Client: What is the target, and where does the binder sit on it?

Consultant: It is MgrA, an HTH-type transcriptional regulator from Holdemania. The site takes in its methionine-rich N-terminal helix, helices and loops further along the chain, and its C-terminal end.

Client: Here is the target sequence: MSEQVMEMMSLLRQINMRLHHCLKELYEPLGLTGPQAVVMIELFKEDGQRICDLAETAGMTVSNISAICQRLERNGFLHRVRSQQDQRTVRICLSEKSLQLIRDCDHQIALQSDQISLKMTPAELDEINSGLRKLNAFLDREDL

And here is the starting minibinder, 90 residues long: PPAEDRGLPPHAQEILAYVLRKFKATFRDAADAVERGDSARAIRRAMKRVLAIMQLFFLLRFGDEEDPGKLTPAEVDREHEEQARVFIRR

The predicted pose of the binder on its target:
């Protein structure tokens, strides 16, 4: 039992590192760090998030997200928008520069996805996804 | 896998090595919880602490050049706990 858990967590670490190295080839030429790229991806999925919401979706602390966003804003990748109804509500939005960069990267992401499909059968993908869904469901349960 | 040598300053490499040792210890704690037959809740929390130290490693290894090695081991421990609270959700 503990040996199987250790193997699973070791595989998760190895896969996580490999994915981050692959992503690095896309973001490093753009002058972005890995955490910055993750934040931009989360905003591309759902733009206009508050800092606290973005921290949750990116799996980072509010402190880390705030620092990352400050750097991204300084470099023109995002801007902060204050609500006229509630000046305490600040939402983070991608700049047009960032939207264009992400659109340009979509081709590269599609090419890498196609290479995965060429190396794995649909049955192999279904099996992996089934296992990942079970793990995700276990981890999503309440901890309180 | 071990932290790759990117020409990082020696103190940044030392902190990344500390984070990897902390990962190993945290990983062992999760395995021990399974071996003891702890509750599913306790095992989930232990696994989320492993995910937290993995996330911290990512932030330090692939993060901003302004911040490499700014942390002490005590600050790594604090960051690990703060990151764990993100995943554990109280």
């Amino acid at each position: 039992m503990s040996e199987q858990v250790m193997e699973m967590m070791s595989l998760l670490r190895q896969i996580n590192m490999r994915l981050h190295h692959c992503l690095k080839e896309l973001y490093e030429p753009l002058g972005l760090t890995g955490p910055q790229a993750v934040v931009m991806i989360e905003l591309f999925k759902e733009d206009g998030q508050r800092i606290c919401d973005l921290a949750e979706t990116a799996g980072m602390t509010v402190s880390n997200i705030s620092a990352i966003c400050q750097r991204l804003e300084r470099n023109g990748f995002l801007h902060r928008v204050r609500s006229q109804q509630d000046q305490r509500t600040v939402r983070i939005c991608l700049s047009e520069k960032s939207l264009q960069l992400i659109r340009d990267c979509d081709h590269q992401i599609a090419l890498q996805s196609d290479q995965i499909s060429l190396k794995m059968t649909p049955a192999e993908l279904d099996e992996i996804n089934s296992g990942l869904r079970k793990l995700n469901a276990f981890l999503d349960r309440e901890d309180l | 896998p071990p932290a790759e040598d990117r020409g990082l300053p020696p103190h940044a490499q030392e902190i990344l090595a500390y984070v990897l040792r902390k990962f190993k210890a945290t990983f062992r704690d999760a395995a021990d919880a399974v071996e003891r037959g702890d509750s599913a809740r306790a095992i989930r929390r232990a696994m989320k602490r492993v995910l937290a130290i993995m996330q911290l490693f990512f932030l330090l290894r692939f993060g901003d050049e302004e911040d490499p090695g700014k942390l002490t081991p005590a600050e790594v421990d604090r960051e690990h706990e703060e990151q764990a609270r993100v995943f554990i959700r109280r």

How should I read the comparisons?

Consultant: All structures and binding effects here are predicted, and none is measured. Each variant is compared with its parent, the best design up to that point.

Client: Does the M47E variant outperform the starting design at binding?

Consultant: No, it is predicted to underperform by a wide margin. Met47, on binder helix 3, rests against the target's Phe138 and Leu139. The variant has no reliable modelled placement, so its contacts are unknown, but burying a charge among these hydrophobic residues is probably costly. Met47 stays.

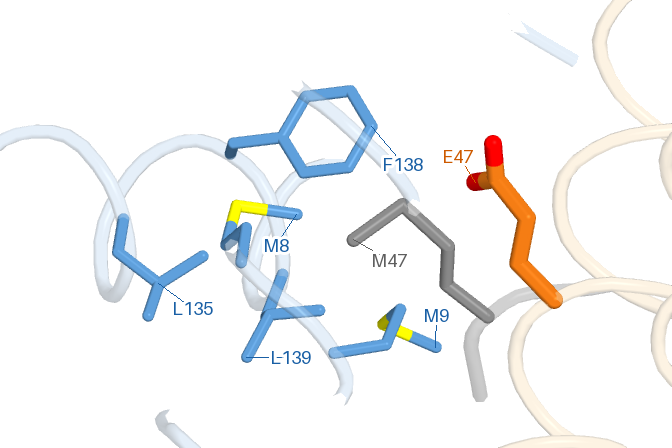
M47E near target Met8, Met9, Phe138 and Leu139, with the old side chain gray, the new one orange and target residues blue. Only one of the repeated predictions is pictured each time, with dashes for its possible hydrogen bonds; the text follows the consensus of the predictions, so the two can differ.

Client: Assume R44K is introduced. Is binding predicted to drop?

Consultant: Yes, it is predicted to drop. Arg44, on binder helix 3, lies against target Phe138, Leu139 and Arg141, hydrogen-bonds to the Glu142 backbone and forms a salt bridge with Asp143. Lysine keeps that bridge but otherwise engages only Phe138. Arginine's broad tip seems to offer more than charge, and it is retained.

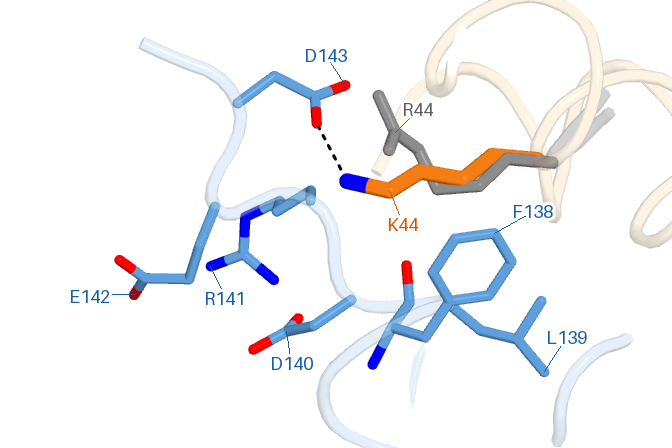
R44K beside the target stretch from Phe138 to Asp143.

Client: Would the L20D variant bind less well than the parent?

Consultant: No, it is expected to bind better. On binder helix 2, Leu20 only grazes target Arg13, whereas aspartate forms a salt bridge with it. Binder Arg45 and Phe62 also gain contacts with target Asp143 and Lys24, respectively. The benefit may come from pairing charges or from removing a greasy side chain beside a charged one. L20D is carried forward.

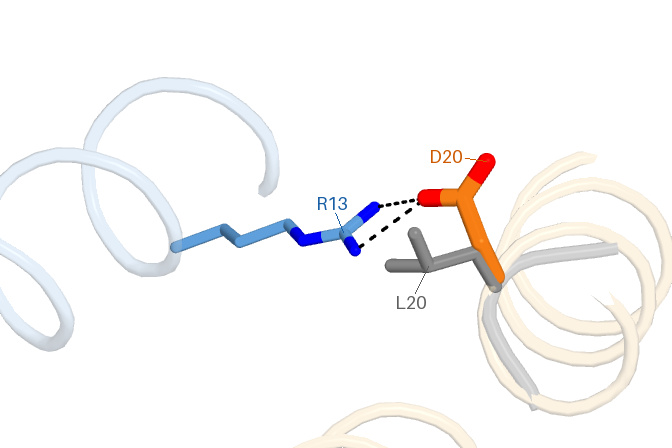
L20D next to target Arg13.

Client: Would F27S help or hurt the interaction?

Consultant: It is predicted to help. On binder helix 2, serine touches target Met6 and Met9, as phenylalanine does. Around it, binder Phe23 gains contact with target Met9, Arg28 with Met6, and Ala31 with Ser2. A smaller side chain plausibly lets the helices settle together. F27S joins the parent.

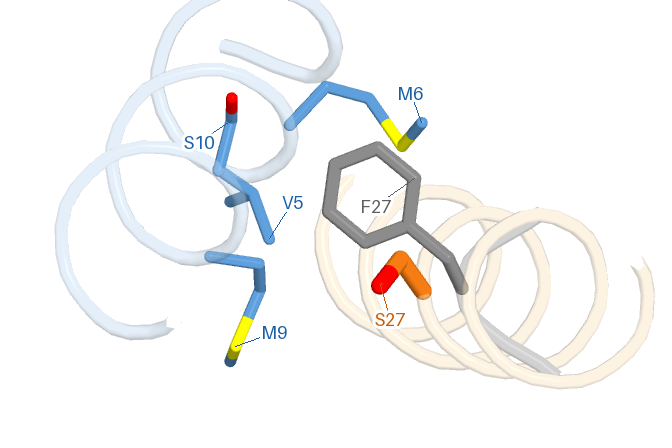
F27S facing target Val5, Met6, Met9 and Ser10.

Client: Is the E82T variant a stronger binder?

Consultant: No, its predicted binding is about the same. With either side chain, this position on binder helix 4 hardly reaches target Thr61, so there seems little to gain or lose. The parent is unchanged.

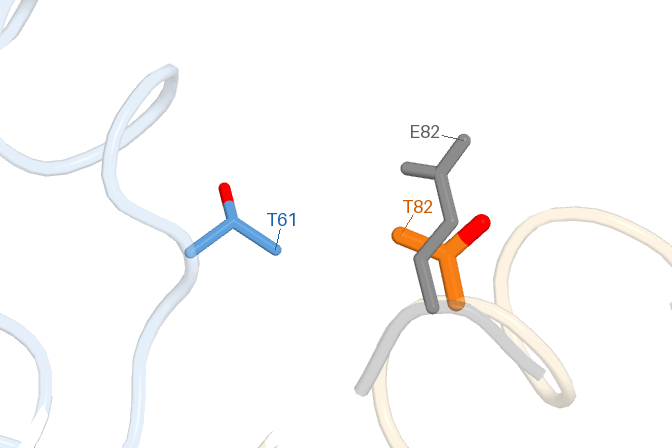
E82T near target Thr61.

Client: Does the A40P variant outperform the parent?

Consultant: No, they are predicted to perform alike. Ala40, on binder helix 3, skims target Phe138 and Asp143, and proline skims only Phe138. Proline often disrupts helices, but may be tolerated this early in one. It is not kept.

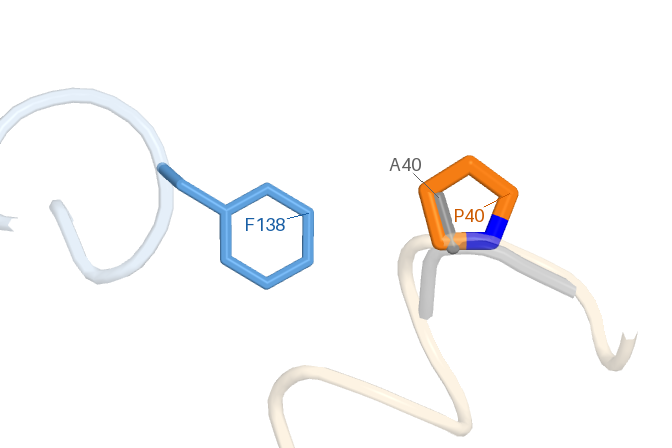
A40P near target Phe138.

Client: Suppose A31W is introduced. Is binding expected to drop?

Consultant: Yes, computed binding falls. Ala31, on binder helix 2, nestles against target Ser2, Val5 and Met6. Tryptophan adds a hydrogen bond to Ser2 but loses Val5. Although binder Val34 and Glu35 now reach target Ser2, binder Phe23 and Ser27 lose target Met9, and binder Arg28 loses target Met6. The large ring probably wedges the helices apart, and alanine stays.

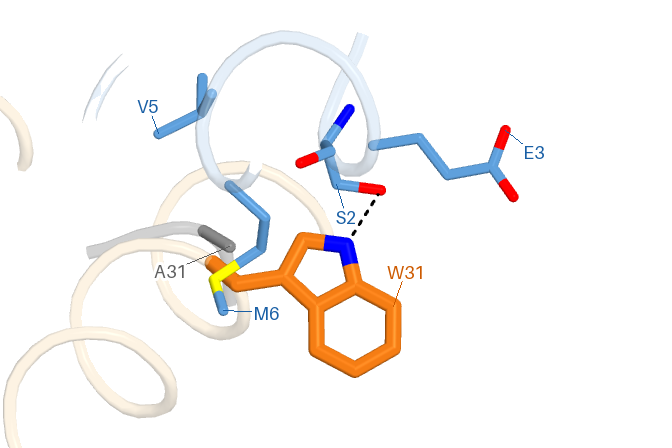
A31W facing target Ser2, Glu3, Val5 and Met6.

Client: Would the F57E variant bind less well than the parent?

Consultant: No, it is modelled as binding better. Phe57, on binder helix 3, leans on target Met17. Glutamate preserves that contact and adds a salt bridge to target Arg13, while binder Arg45 and Lys48 gain hydrogen bonds to the backbone of the target's tail. Glutamate appears to suit both neighbours, offering carbon atoms to the methionine and charge to the arginine. The parent now carries L20D, F27S and F57E.

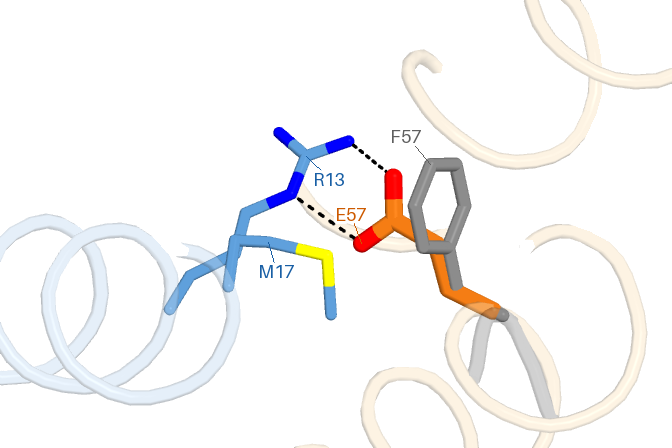
F57E beside target Arg13 and Met17.

Client: Would S27A help or hurt?

Consultant: Neither, according to the prediction. Alanine on binder helix 2 meets target Met6 and Met9 just as serine does, though a few distant hydrogen bonds disappear. This suggests that smallness matters here more than the hydroxyl group. Ser27 remains.

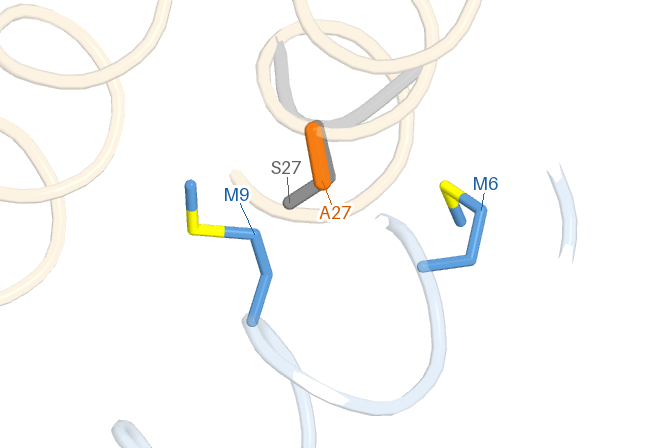
S27A facing target Met6 and Met9.

Client: Is the D64P variant a stronger binder?

Consultant: No, it is expected to bind about as well. Asp64, in a binder loop, forms a salt bridge with target Arg71, and proline exchanges that for contact with target Thr33. The trade may roughly balance, and the parent keeps aspartate.

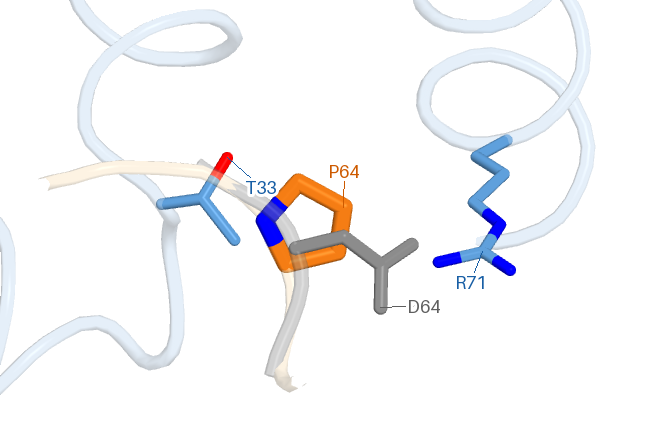
D64P with target Thr33 and Arg71.

Client: Does the F23W variant outperform the parent at binding?

Consultant: No, their computed performance is similar. From binder helix 2, either ring lies across target Met9, Ser10 and Arg13, and nothing shifts elsewhere. There is apparently room for a larger aromatic but no reward for it, so Phe23 stays.

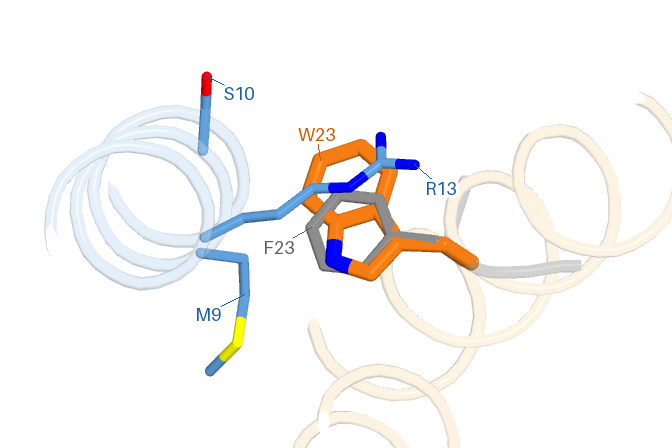
F23W against target Met9, Ser10 and Arg13.

Client: Assume the mutation is F58E. Is binding predicted to drop?

Consultant: Yes, it is predicted to weaken. Phe58, on binder helix 3, fits among target His20, Gly34, Pro35 and Val38. Glutamate holds on to His20 alone, with a new hydrogen bond, and binder Arg41 and Arg45 let go of the target's tail. A polar bond probably cannot replace a ring filling this largely nonpolar pocket. Phenylalanine is retained.

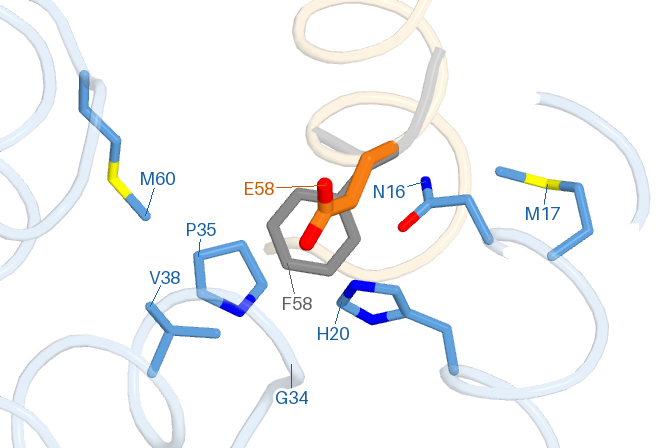
F58E among target residues including His20, Gly34, Pro35 and Val38.

Client: Would the M47N variant bind less well than the parent?

Consultant: No, about as well, by prediction. In this parent, Met47 on binder helix 3 touches target Met8, Met9, Phe138 and Leu139. Asparagine loses both methionines but keeps the other two and hydrogen-bonds to the Phe138 backbone. That points to charge, more than polarity, as the trouble with M47E, although the parents differ. Met47 stays.

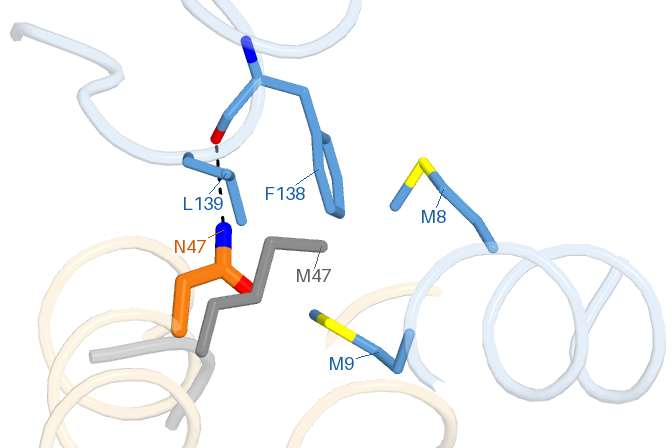
M47N among target Met8, Met9, Phe138 and Leu139.

Client: Would R45H help or hurt the interaction?

Consultant: Neither, really, as modelled. Arg45, on binder helix 3, touches target Asp143 and hydrogen-bonds to its backbone, while histidine scarcely reaches it. The target's tail may be flexible enough that this bond is worth little. The mutation is set aside.

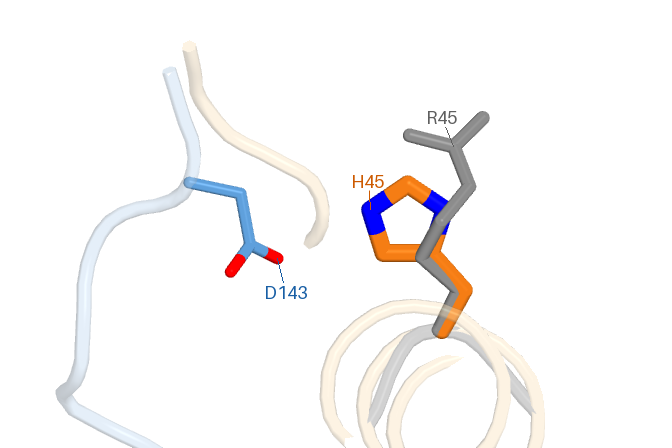
R45H near target Asp143.

Client: Is the R41H variant a stronger binder?

Consultant: No, predicted binding is much the same. Arg41, on binder helix 3, hydrogen-bonds to the backbone of the target's last residue, Leu144. Histidine rests on target Asp143 instead, and neighbouring contacts rearrange. This edge seems to accept several arrangements, and the parent stands.

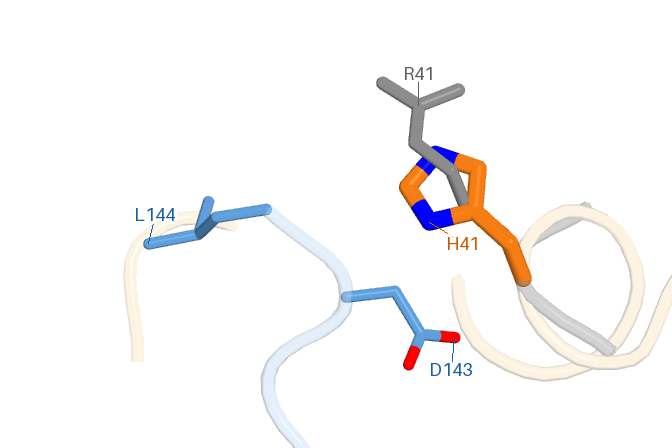
R41H beside target Asp143 and Leu144.

Client: Does the E35D variant outperform the parent?

Consultant: No, they come out alike in the prediction. Glu35, on binder helix 2, only brushes target Ser2, whereas the shorter aspartate hydrogen-bonds to both its side chain and its backbone. Bonds lost by binder Lys48 and Arg90 might offset this, but the contacts do not settle it. Glu35 remains.

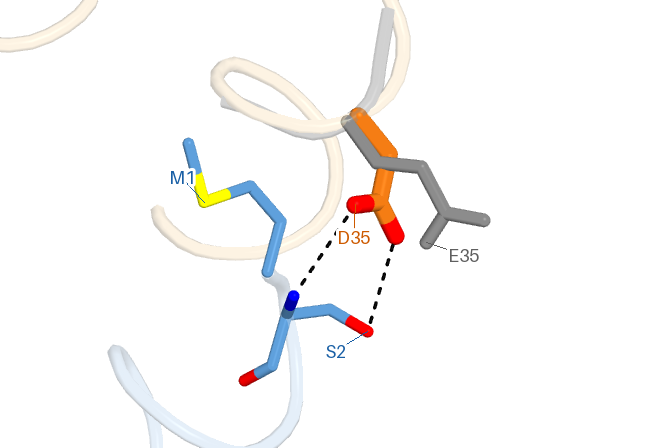
E35D near target Met1 and Ser2.

Client: Suppose D20G is introduced. Is binding predicted to drop?

Consultant: No, it is predicted to stay level, even though glycine on binder helix 2 gives up the salt bridge to target Arg13. Binder Glu57 also pairs with that arginine and may make Asp20 dispensable, or the earlier gain may owe more to removing leucine. Asp20 is kept.

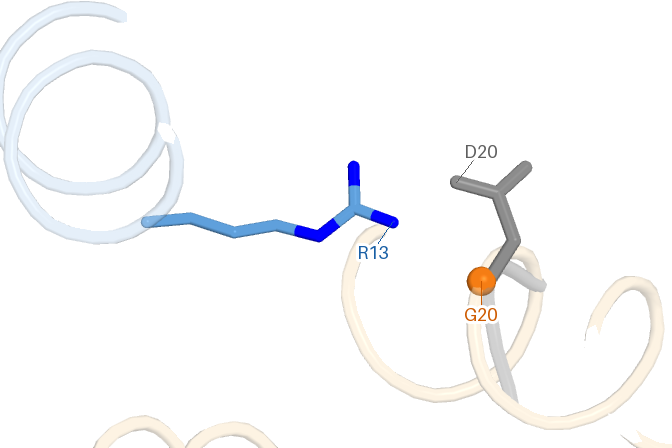
D20G next to target Arg13.

Client: Which design ranks best overall?

Consultant: The one carrying L20D, F27S and F57E. It is predicted to bind far better than the start, and its interface is modelled with confidence. Its sequence is: PPAEDRGLPPHAQEILAYVDRKFKATSRDAADAVERGDSARAIRRAMKRVLAIMQLEFLLRFGDEEDPGKLTPAEVDREHEEQARVFIRR

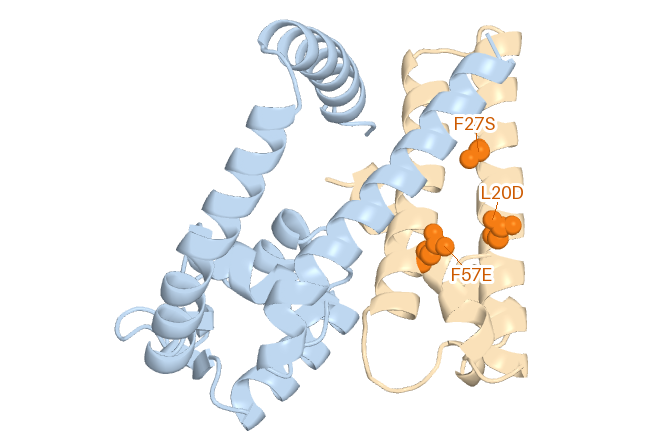
The whole final complex, with the target pale blue, the binder pale orange and the side chains that differ from the start as orange spheres.

Client: So what does this target want from a binder?

Consultant: On binder helix 3, the predictions favor phenylalanine at 58 for the pocket around target Pro35 and Val38, arginine at 44 along the target's tail, and an uncharged residue at 47 against target Phe138 and Leu139. They also favor an acidic partner for target Arg13, supplied by binder Glu57 and Asp20, though the latter appears optional once the former is present.

On binder helix 2, they favor small side chains at 27 and 31, close against the target's first helix, while either phenylalanine or tryptophan serves at 23. The mutations at binder positions 35, 40, 41, 45, 64 and 82 make little predicted difference. The choices to avoid, on these predictions, are bulky rings at 27 or 31, leucine at 20, lysine at 44, glutamate at 58 and, above all, glutamate at 47.